# Antibody Fv variants against ribosomal protein uS10

Target, small ribosomal subunit protein uS10 from Alphaproteobacteria: MSGSQKITMYLRSYDSASLARAVSSIVETASRSGAKVSGPIPFPKRVRKFTVLRSPFANKEARDQFEIDSYCRLVILEIPEQFSSTVIEALKLLDLGSNVDVQIKAG

Starting Fv: VH: QVQLVQSGAEVKKPGASVKVSCKASGYTSTNSITNWVRQAPGQGLEWMGEIGTNKISKYYDEKFQGRVTMTRDTSISTAYMELSRLRSDDTAVYYCARTFLIDGEPRHYWGQGTTVTVSS VL: DIQMTQSPSFLSASVGDRVTITCRASQSYGDNLAWYQQKPEKAPKRLIYKISNLESGVPSRFSGSGSGTEFTLTISSLQPEDFATYYCQQSSVTSYTFGQGTKLEIK

Backbone model:
């Protein structure tokens, strides 16, 4: 007899403050709706470095090296079957911010 | 009180596209889940897909994959559904059904429907 | 996809009658089953959500029940304004499929 569903959520953002707010919203909402919440578990940030041209004009190109960091958090939900639709609907209604990416994996 | 107002009726030729809007008025949250449902003349209801504020709630029914695009503009509380490469069997009334949080409780509303007629 | 099959497709009854409409799912899917009423030339109206919860403003003569793959909508004492087509919908598993409808006529 299936009694619960496990959902793993991966949240990513280039803005750590926005990510923290999104994670807090998810944890609070899921807990209030009857899910058991594990996490947030921080993942190693992704660091990308690139070189950009400083000047597009006739002068010799000046080059800068920039760093873009991508932050990631893992949240695991265990949802009793009778609350599954309620928890999912509540999560669908959250404003997580346009700069926060969310991936959901069952299991 | 919340009301959903959809854009007006449209007549299209096969191969064209149509974009239907669904604007919320009244007191509503900034976040919503929008479902699009259509009904061909004399037929039942057919779910097309949903879109919300995050990836959790974006899914198109397989029948419409590749032809439908659902978008939203939260600054004017409006959701959109665009259906391309129209065929005569796309003639239907297109409804938006939206869920909002009002006083912490989900509330469910339907637009009045938009008639789209596809004729050669 | 979960297929929802309603029975009967057409029903004629008198004011005061008890009416039952059945919705059967092709497989078990969860708890998010809704019933809608649609009058001619009007948008659908949700009557019941999550199998048995009455929507605000819906008369208490409407009730829902069921589990697993079989669900029912009951009108305990039919009123003239109940002439309409009724649809079930599951929204636990995408795609969120509707039943084919039951047209209820009042004798």
């Amino acid at each position: 007899m299936s009694g619960s569903q496990k959902i793993t959520m991966y949240l990513r953002s280039y803005d750590s403050a926005s990510l923290a707010r999104a994670v807090s919203s998810i944890v609070e909402t899921a807990s209030r709706s009857g899910a058991k919440v594990s996490g947030p578990i921080p993942f190693p940030k992704r660091v990308r470095k690139f070189t950009v041209l400083r000047s597009p004009f006739a002068n010799k190109e000046a080059r800068d090296q920039f760093e873009i960091d991508s932050y990631c958090r893992l949240v695991i939900l265990e949802i009793p079957e009778q609350f599954s639709s309620t928890v999912i609907e509540a999560l669908k209604l959250l404003d997580l911010g346009s700069n926060v990416d969310v991936q959901i994996k069952a299991g | 009180q919340v009301q959903l107002v959809q854009s007006g009726a449209e007549v299209k030729k096969p191969g064209a596209s149509v974009k239907v809007s669904c604007k919320a008025s009244g007191y509503t949250s900034t976040n919503s889940i929008t479902n699009w449902v259509r009904q061909a003349p004399g037929q039942g209801l057919e779910w097309m897909g949903e879109i919300g504020t995050n990836k959790i709630s974006k899914y198109y029914d397989e029948k419409f994959q590749g032809r439908v695009t659902m978008t939203r503009d939260t600054s004017i509380s409006t959701a959109y559904m665009e259906l391309s490469r129209l065929r005569s069997d796309d003639t239907a009334v297109y409804y938006c059904a939206r869920t909002f949080l009002i006083d912490g409780e989900p509330r469910h509303y339907w637009g009045q429907g938009t008639t789209v007629t596809v004729s050669s | 996809d979960i297929q929802m099959t309603q029975s009967p497709s057409f029903l004629s009854a008198s004011v005061g009658d008890r009416v039952t409409i059945t919705c059967r799912a092709s497989q078990s899917y969860g708890d998010n089953l809704a019933w809608y009423q649609q009058k001619p030339e009007k948008a659908p109206k949700r009557l019941i959500y999550k199998i048995s919860n009455l929507e605000s403003g819906v008369p208490s003569r409407f009730s829902g029940s069921g589990s697993g793959t079989e669900f029912t909508l009951t009108i305990s004492s039919l009123q003239p304004e109940d002439f309409a087509t009724y649809y079930c919908q599951q929204s636990s598993v995408t795609s969120y499929t509707f039943g084919q409808g039951t047209k209820l006529e009042i004798k």

The site centres on a target helix spanning S84 to L93, the loop after it, and strand residues including M9, D101 and I104. In the starting design, VL meets S85 and T86, while VH covers the far end of the helix and reaches the strands. Salt bridges join VH E50 to K92 and VH K55 to D101.

Binder residues always carry VH or VL, and unprefixed residues belong to the target. Numbering is sequential along each chain. Every structure here is computed, and each effect reflects a model's assessment of the interface, not a measurement.

## Design 1: VH N54→W and VH S57→D

With VH N54→W and VH S57→D, both in CDR-H2, the Fv is predicted to bind worse than the start. Originally, VH N54 hydrogen-bonds to the backbone of L91 and L94 and rests against L96, while VH S57 touches K92. The mutant cannot be placed reliably, so the cause is unclear, and neither mutation is kept.

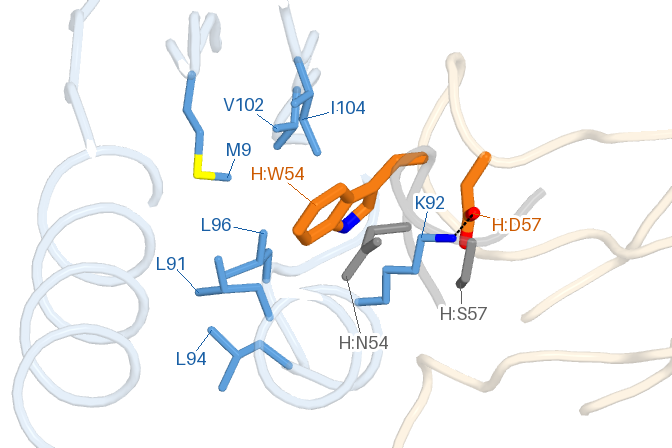
VH N54→W and VH S57→D near L91, K92, L94 and L96, with old side chains gray, new ones orange and target residues blue. The close-ups each come from a single predicted structure, whose polar contacts are dashed; the discussion ignores those that don't recur across predictions.

## Design 2: VL V93→L

VL V93→L, in CDR-L3, is predicted to bind far better than the start and becomes the best design so far. Valine has no consistent contact, whereas leucine packs against I7 and hydrogen-bonds to K92 through its own backbone. The extra carbon probably lets a nonpolar side chain reach the hydrophobic strand residue. Elsewhere, VL D31 gains contacts with E81 and Q82, and K92 packs with VH E50 but loses its hydrogen bond to VL Y96.

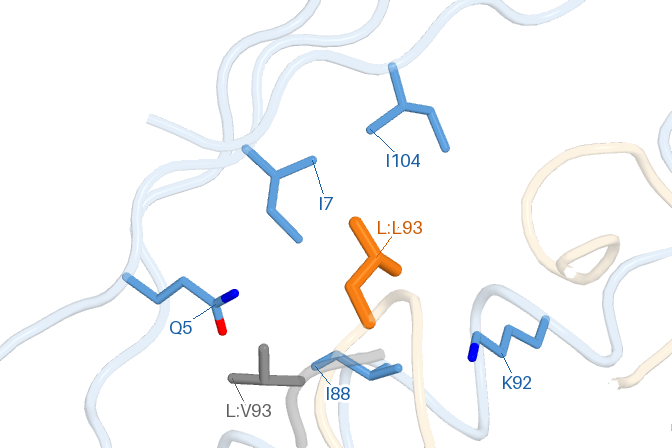
VL V93→L near I7, I88 and K92, with the old binder overlaid on the new pose.

## Design 3: VL L93→K

Changing the same position again, VL L93→K gives an Fv predicted to bind worse than design 2. Lysine keeps neither the I7 packing nor the bond to K92, and VH contacts shift too. It has the length, but its charge is probably a poor match for a nonpolar patch beside another lysine. Leucine stays.

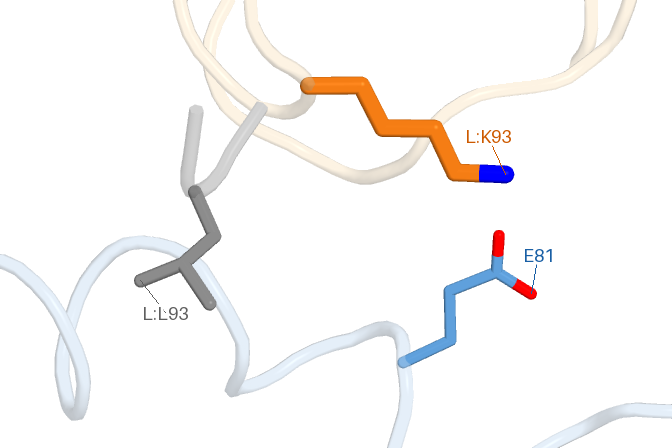
VL L93→K and target E81, with the old binder overlaid on the new pose.

## Design 4: VH N31→L, VH L101→F and VL G30→N

Combining VH N31→L, VH L101→F and VL G30→N makes predicted binding far worse, and all three are dropped. In design 2 these positions only graze the target: VH N31 (CDR-H1) at L93 and D95, VH L101 (CDR-H3) at L93, and VL G30 (CDR-L1) at E81. Such light contacts do not explain the loss, and the mutant has no dependable pose to inspect.

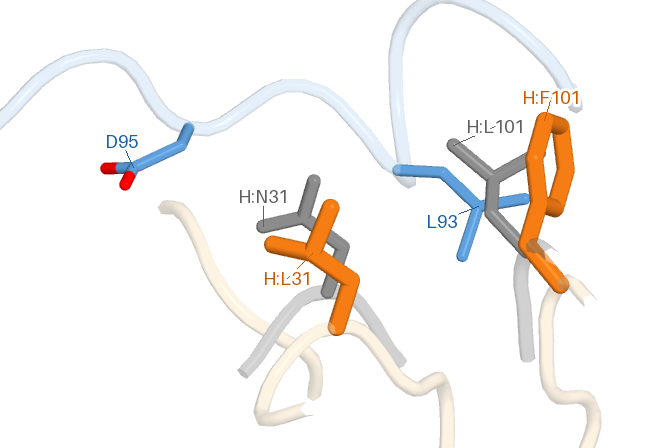
VH N31→L and VH L101→F beside L93 and D95.

## Design 5: VL D31→A

The CDR-L1 mutant VL D31→A is predicted to bind worse than design 2 and is set aside. Aspartate makes a backbone-to-backbone hydrogen bond with E81, lies against Q82, and bonds to the backbone of S84 and S85 and the S85 side chain. Alanine only brushes this region. A carboxylate suits the exposed amides at the start of a helix, so losing it is the likely cost.

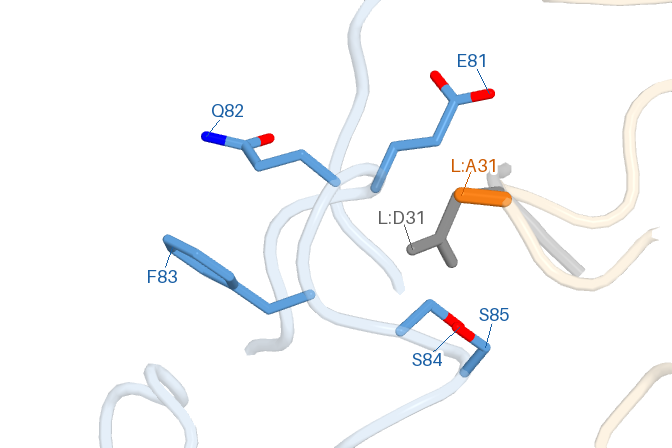
VL D31→A beside the target stretch from E81 to S85.

## Design 6: VH T99→N and VL D31→Y

Predicted binding is far worse with VH T99→N and VL D31→Y, so design 2 stands. The CDR-H3 mutation leaves faint contacts with E89 and L93 unchanged. VL Y31 packs against Q5 and S84 but lacks the aspartate's hydrogen bonds, and neighbouring VL N32 lets go of S84. Packing seems a poor substitute for that polar network, although the two mutations are not separated here.

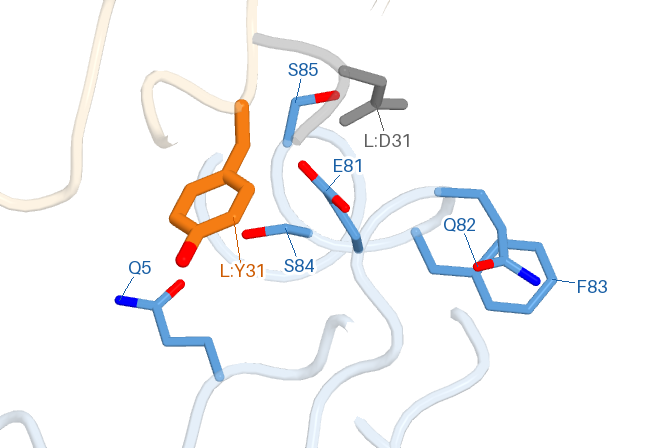
VL D31→Y with Q5, E81, Q82, S84 and S85.

## Design 7: VH S57→Q and VL Y29→N

An Fv carrying VH S57→Q and VL Y29→N is predicted to bind about as well as design 2. VH Q57 contacts I104 in place of K92, and in CDR-L1, VL N29 swaps a glancing contact with S84 for a hydrogen bond to Q5. VH T53 gains bonds to the target backbone, but the bond from VH N54 to L91 and the salt bridge from VH K55 to D101 disappear. Gains and losses may cancel, and neither mutation is carried forward.

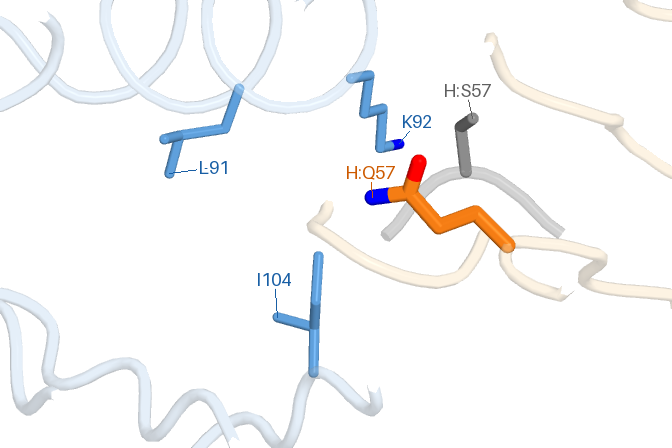
VH S57→Q near L91, K92 and I104, with the old binder overlaid on the new pose.

## Design 8: VH N54→H, VH S57→Y and VL S92→D

Together, VH N54→H, VH S57→Y and VL S92→D yield an Fv predicted to bind better than design 2, making it the best design so far. VH H54 still rests on L96, but its hydrogen bonds go to the backbone of G97 and V100 instead of L91 and L94. VH Y57 spreads over L91, K92 and I104, where serine reaches only K92.

The tyrosine ring plausibly covers this largely nonpolar surface in place of VH I56, which loses M9, L91 and K92. VH T53 also gains bonds to the K92 backbone, while VL D92 in CDR-L3 only skims I88 and K92. No single mutation can take the credit.

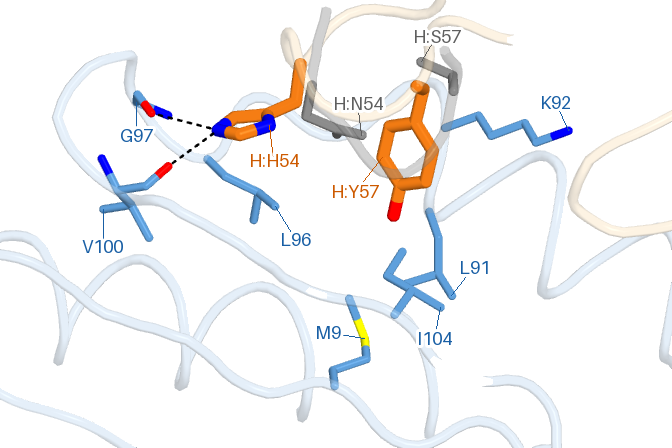
VH N54→H and VH S57→Y among L91, K92, L96, G97, V100 and I104.

## Design 9: VH N31→I and VH I56→V

Adding VH N31→I and VH I56→V to design 8 gives better predicted binding, and both join the best design so far. VH I31 packs against L93, replacing a hydrogen bond to that residue's backbone. The smaller VH V56 retains V102 and I104, while VH H54 gains V102 and VL L93 gains I88. Nonpolar cover for L93 or a closer fit along the strand could be responsible.

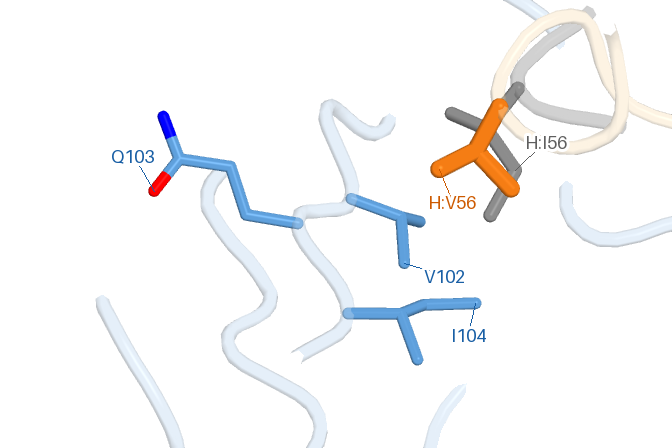
VH I56→V beside V102, Q103 and I104.

## Design 10: VH Y57→G

VH Y57→G is predicted to bind far worse than design 9, so tyrosine remains. Removing the side chain removes its packing against L91, K92 and I104, and VH H54 shifts its hydrogen bond from the backbone of V100 to that of L94. This single mutation suggests that the ring is a major support for CDR-H2, though glycine's flexibility may also contribute.

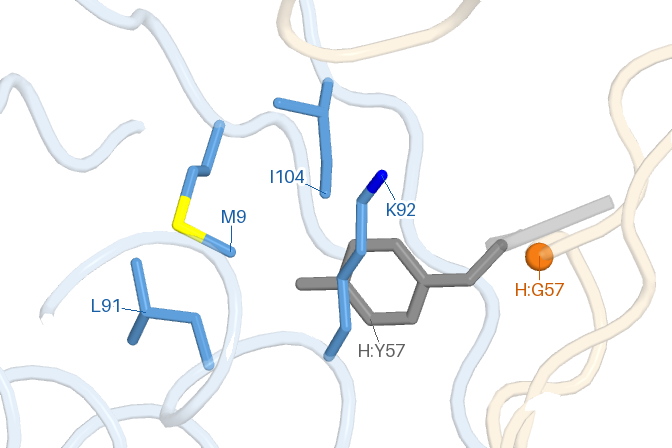
VH Y57→G with M9, L91, K92 and I104.

## Design 11: VH V56→F, VH H108→K and VL K50→T

The combination of VH V56→F, VH H108→K and VL K50→T is predicted to bind far worse than design 9 and is discarded. VH F56 holds V102 but loses I104, and VH K108 in CDR-H3 gives up a marginal contact with E89. In CDR-L2, VL T50 hydrogen-bonds to S85, whereas lysine bonds to T86. Phenylalanine may be too bulky against the strand, but any of the three could contribute.

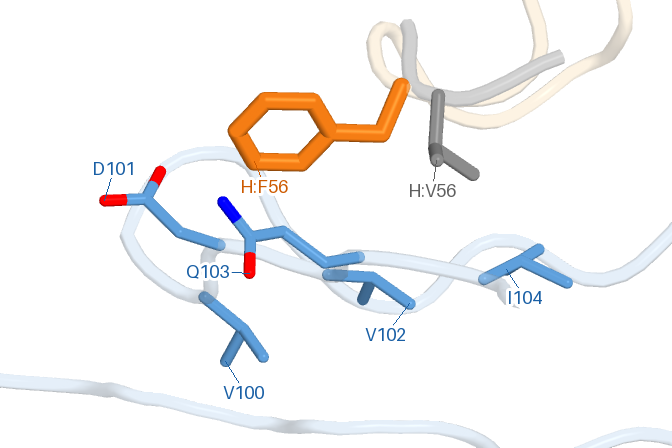
VH V56→F along the target stretch from V100 to I104.

## Design 12: VL D31→L and VL D92→W

With VL D31→L and VL D92→W, predicted binding is far worse, leaving design 9 in place. VL L31 loses all of the aspartate's contacts with E81, Q82, S84 and S85, while VL W92 adds packing against Q5 and I88. The missing hydrogen bonds are a likely cause, consistent with design 5, though the tryptophan may carry its own cost.

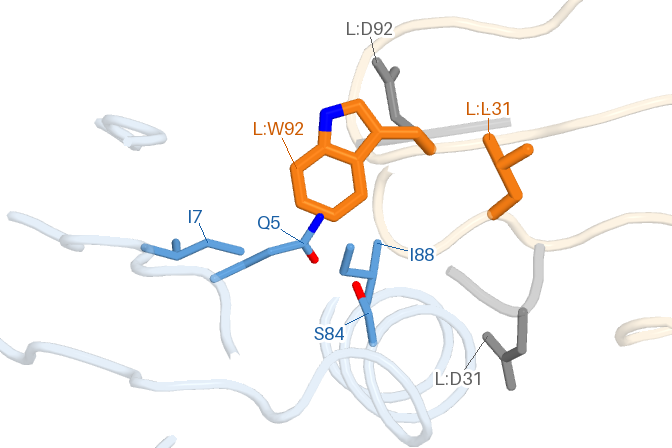
VL D31→L and VL D92→W near Q5, S84 and I88, with the old binder overlaid on the new pose.

## Design 13: VL L93→T

On its own, VL L93→T leaves the Fv predicted to bind far worse than design 9. Leucine, which is retained, contacts I7, I88 and K92, but the threonine variant's position on the target is uncertain. Threonine is short and branched like the starting valine, and also polar, so it probably cannot fill the hydrophobic patch.

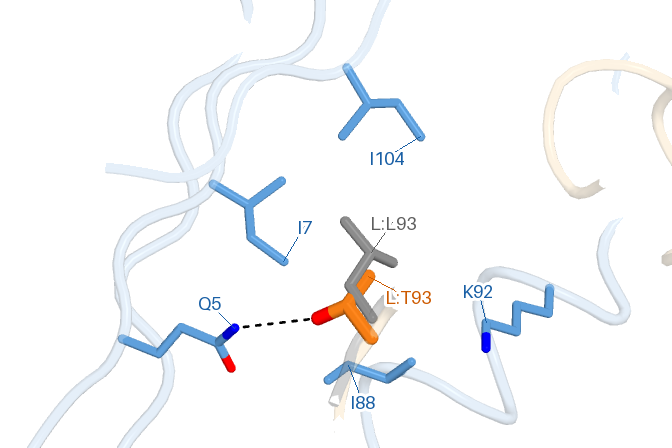
VL L93→T with I7, I88, K92 and I104.

## Design 14: VH Y57→I

Compared with design 9, VH Y57→I is predicted to bind far worse and is not kept. Isoleucine still meets K92 and I104 but misses L91, and VH V56 slips off I104. New packing of VL L93 against I104 and A106 does not compensate. Hydrophobicity alone appears insufficient here without the reach and broad face of tyrosine.

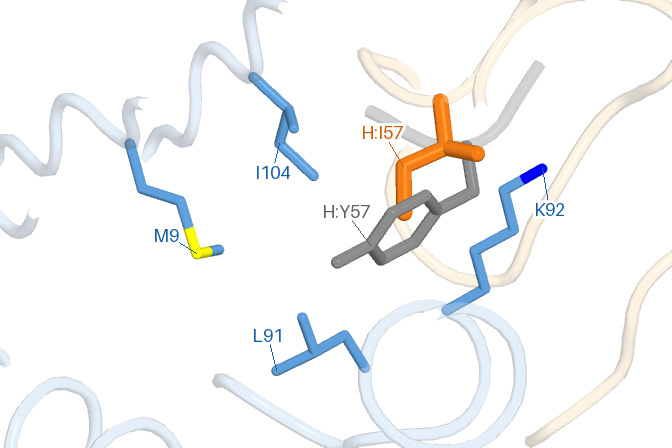
VH Y57→I with M9, L91, K92 and I104.

## Design 15: VH Y59→L and VL Y29→W

Pairing VH Y59→L with VL Y29→W produces an Fv predicted to bind far worse than design 9, and both are dropped. VH L59 loses slight contacts with K92 and I104, while VL W29 only grazes Q5, E81 and S84. CDR-H2 also loses packing between VH E50 and K92, VH H54 and L96, and VH V56 and I104. VH Y59 may help support that loop, but this design does not isolate it.

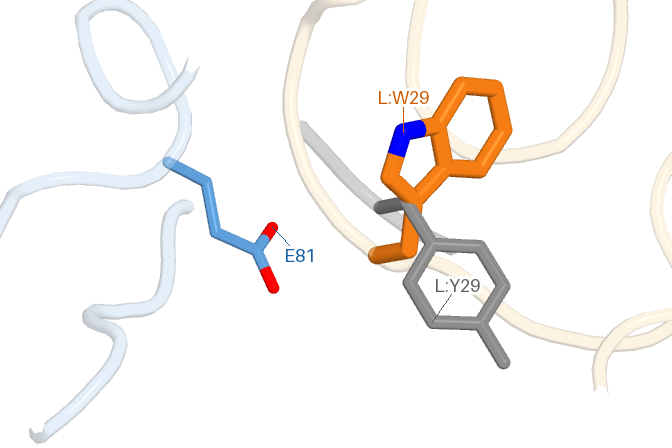
VL Y29→W and target E81.

## The final design

Design 9 is the best overall and is predicted to bind far better than the start, with moderate confidence in its modelled interface. It carries VH N31→I, VH N54→H, VH I56→V, VH S57→Y, VL S92→D and VL V93→L.

Final Fv: VH: QVQLVQSGAEVKKPGASVKVSCKASGYTSTISITNWVRQAPGQGLEWMGEIGTHKVYKYYDEKFQGRVTMTRDTSISTAYMELSRLRSDDTAVYYCARTFLIDGEPRHYWGQGTTVTVSS VL: DIQMTQSPSFLSASVGDRVTITCRASQSYGDNLAWYQQKPEKAPKRLIYKISNLESGVPSRFSGSGSGTEFTLTISSLQPEDFATYYCQQSDLTSYTFGQGTKLEIK

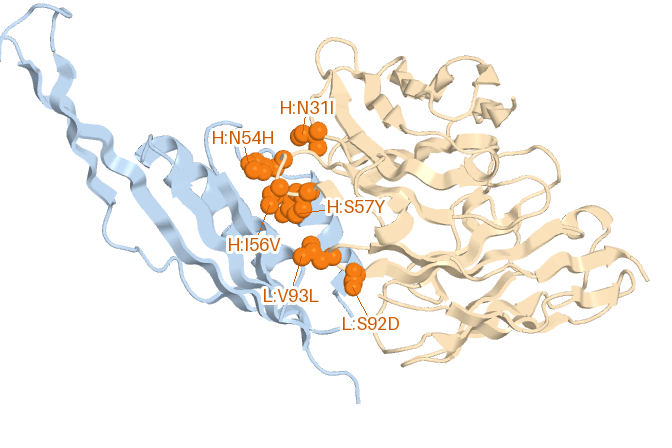
The whole final complex, with the target pale blue, the binder pale orange and side chains that differ from the start as orange spheres.

## What this target wants from a binder

The predictions most clearly favor three residues, each tested by a single mutation. VL L93 supplies a nonpolar side chain long enough to reach I7 and I88. VH Y57 lays an aromatic ring across L91, K92 and I104. VL D31 offers a short hydrogen-bond acceptor to the start of the helix at S84 and S85.

With less certainty, because they arrive in combinations, the predictions favor nonpolar VH I31 against L93, hydrogen-bonding VH H54 at the following loop, and compact VH V56 against V102 and I104. The salt bridges from VH E50 to K92 and VH K55 to D101 are present in the final model but untested by mutation.

The predictions argue against short or charged replacements for VL L93, against glycine or isoleucine in place of VH Y57, and against trading the hydrogen bonds of VL D31 for a nonpolar or aromatic side chain.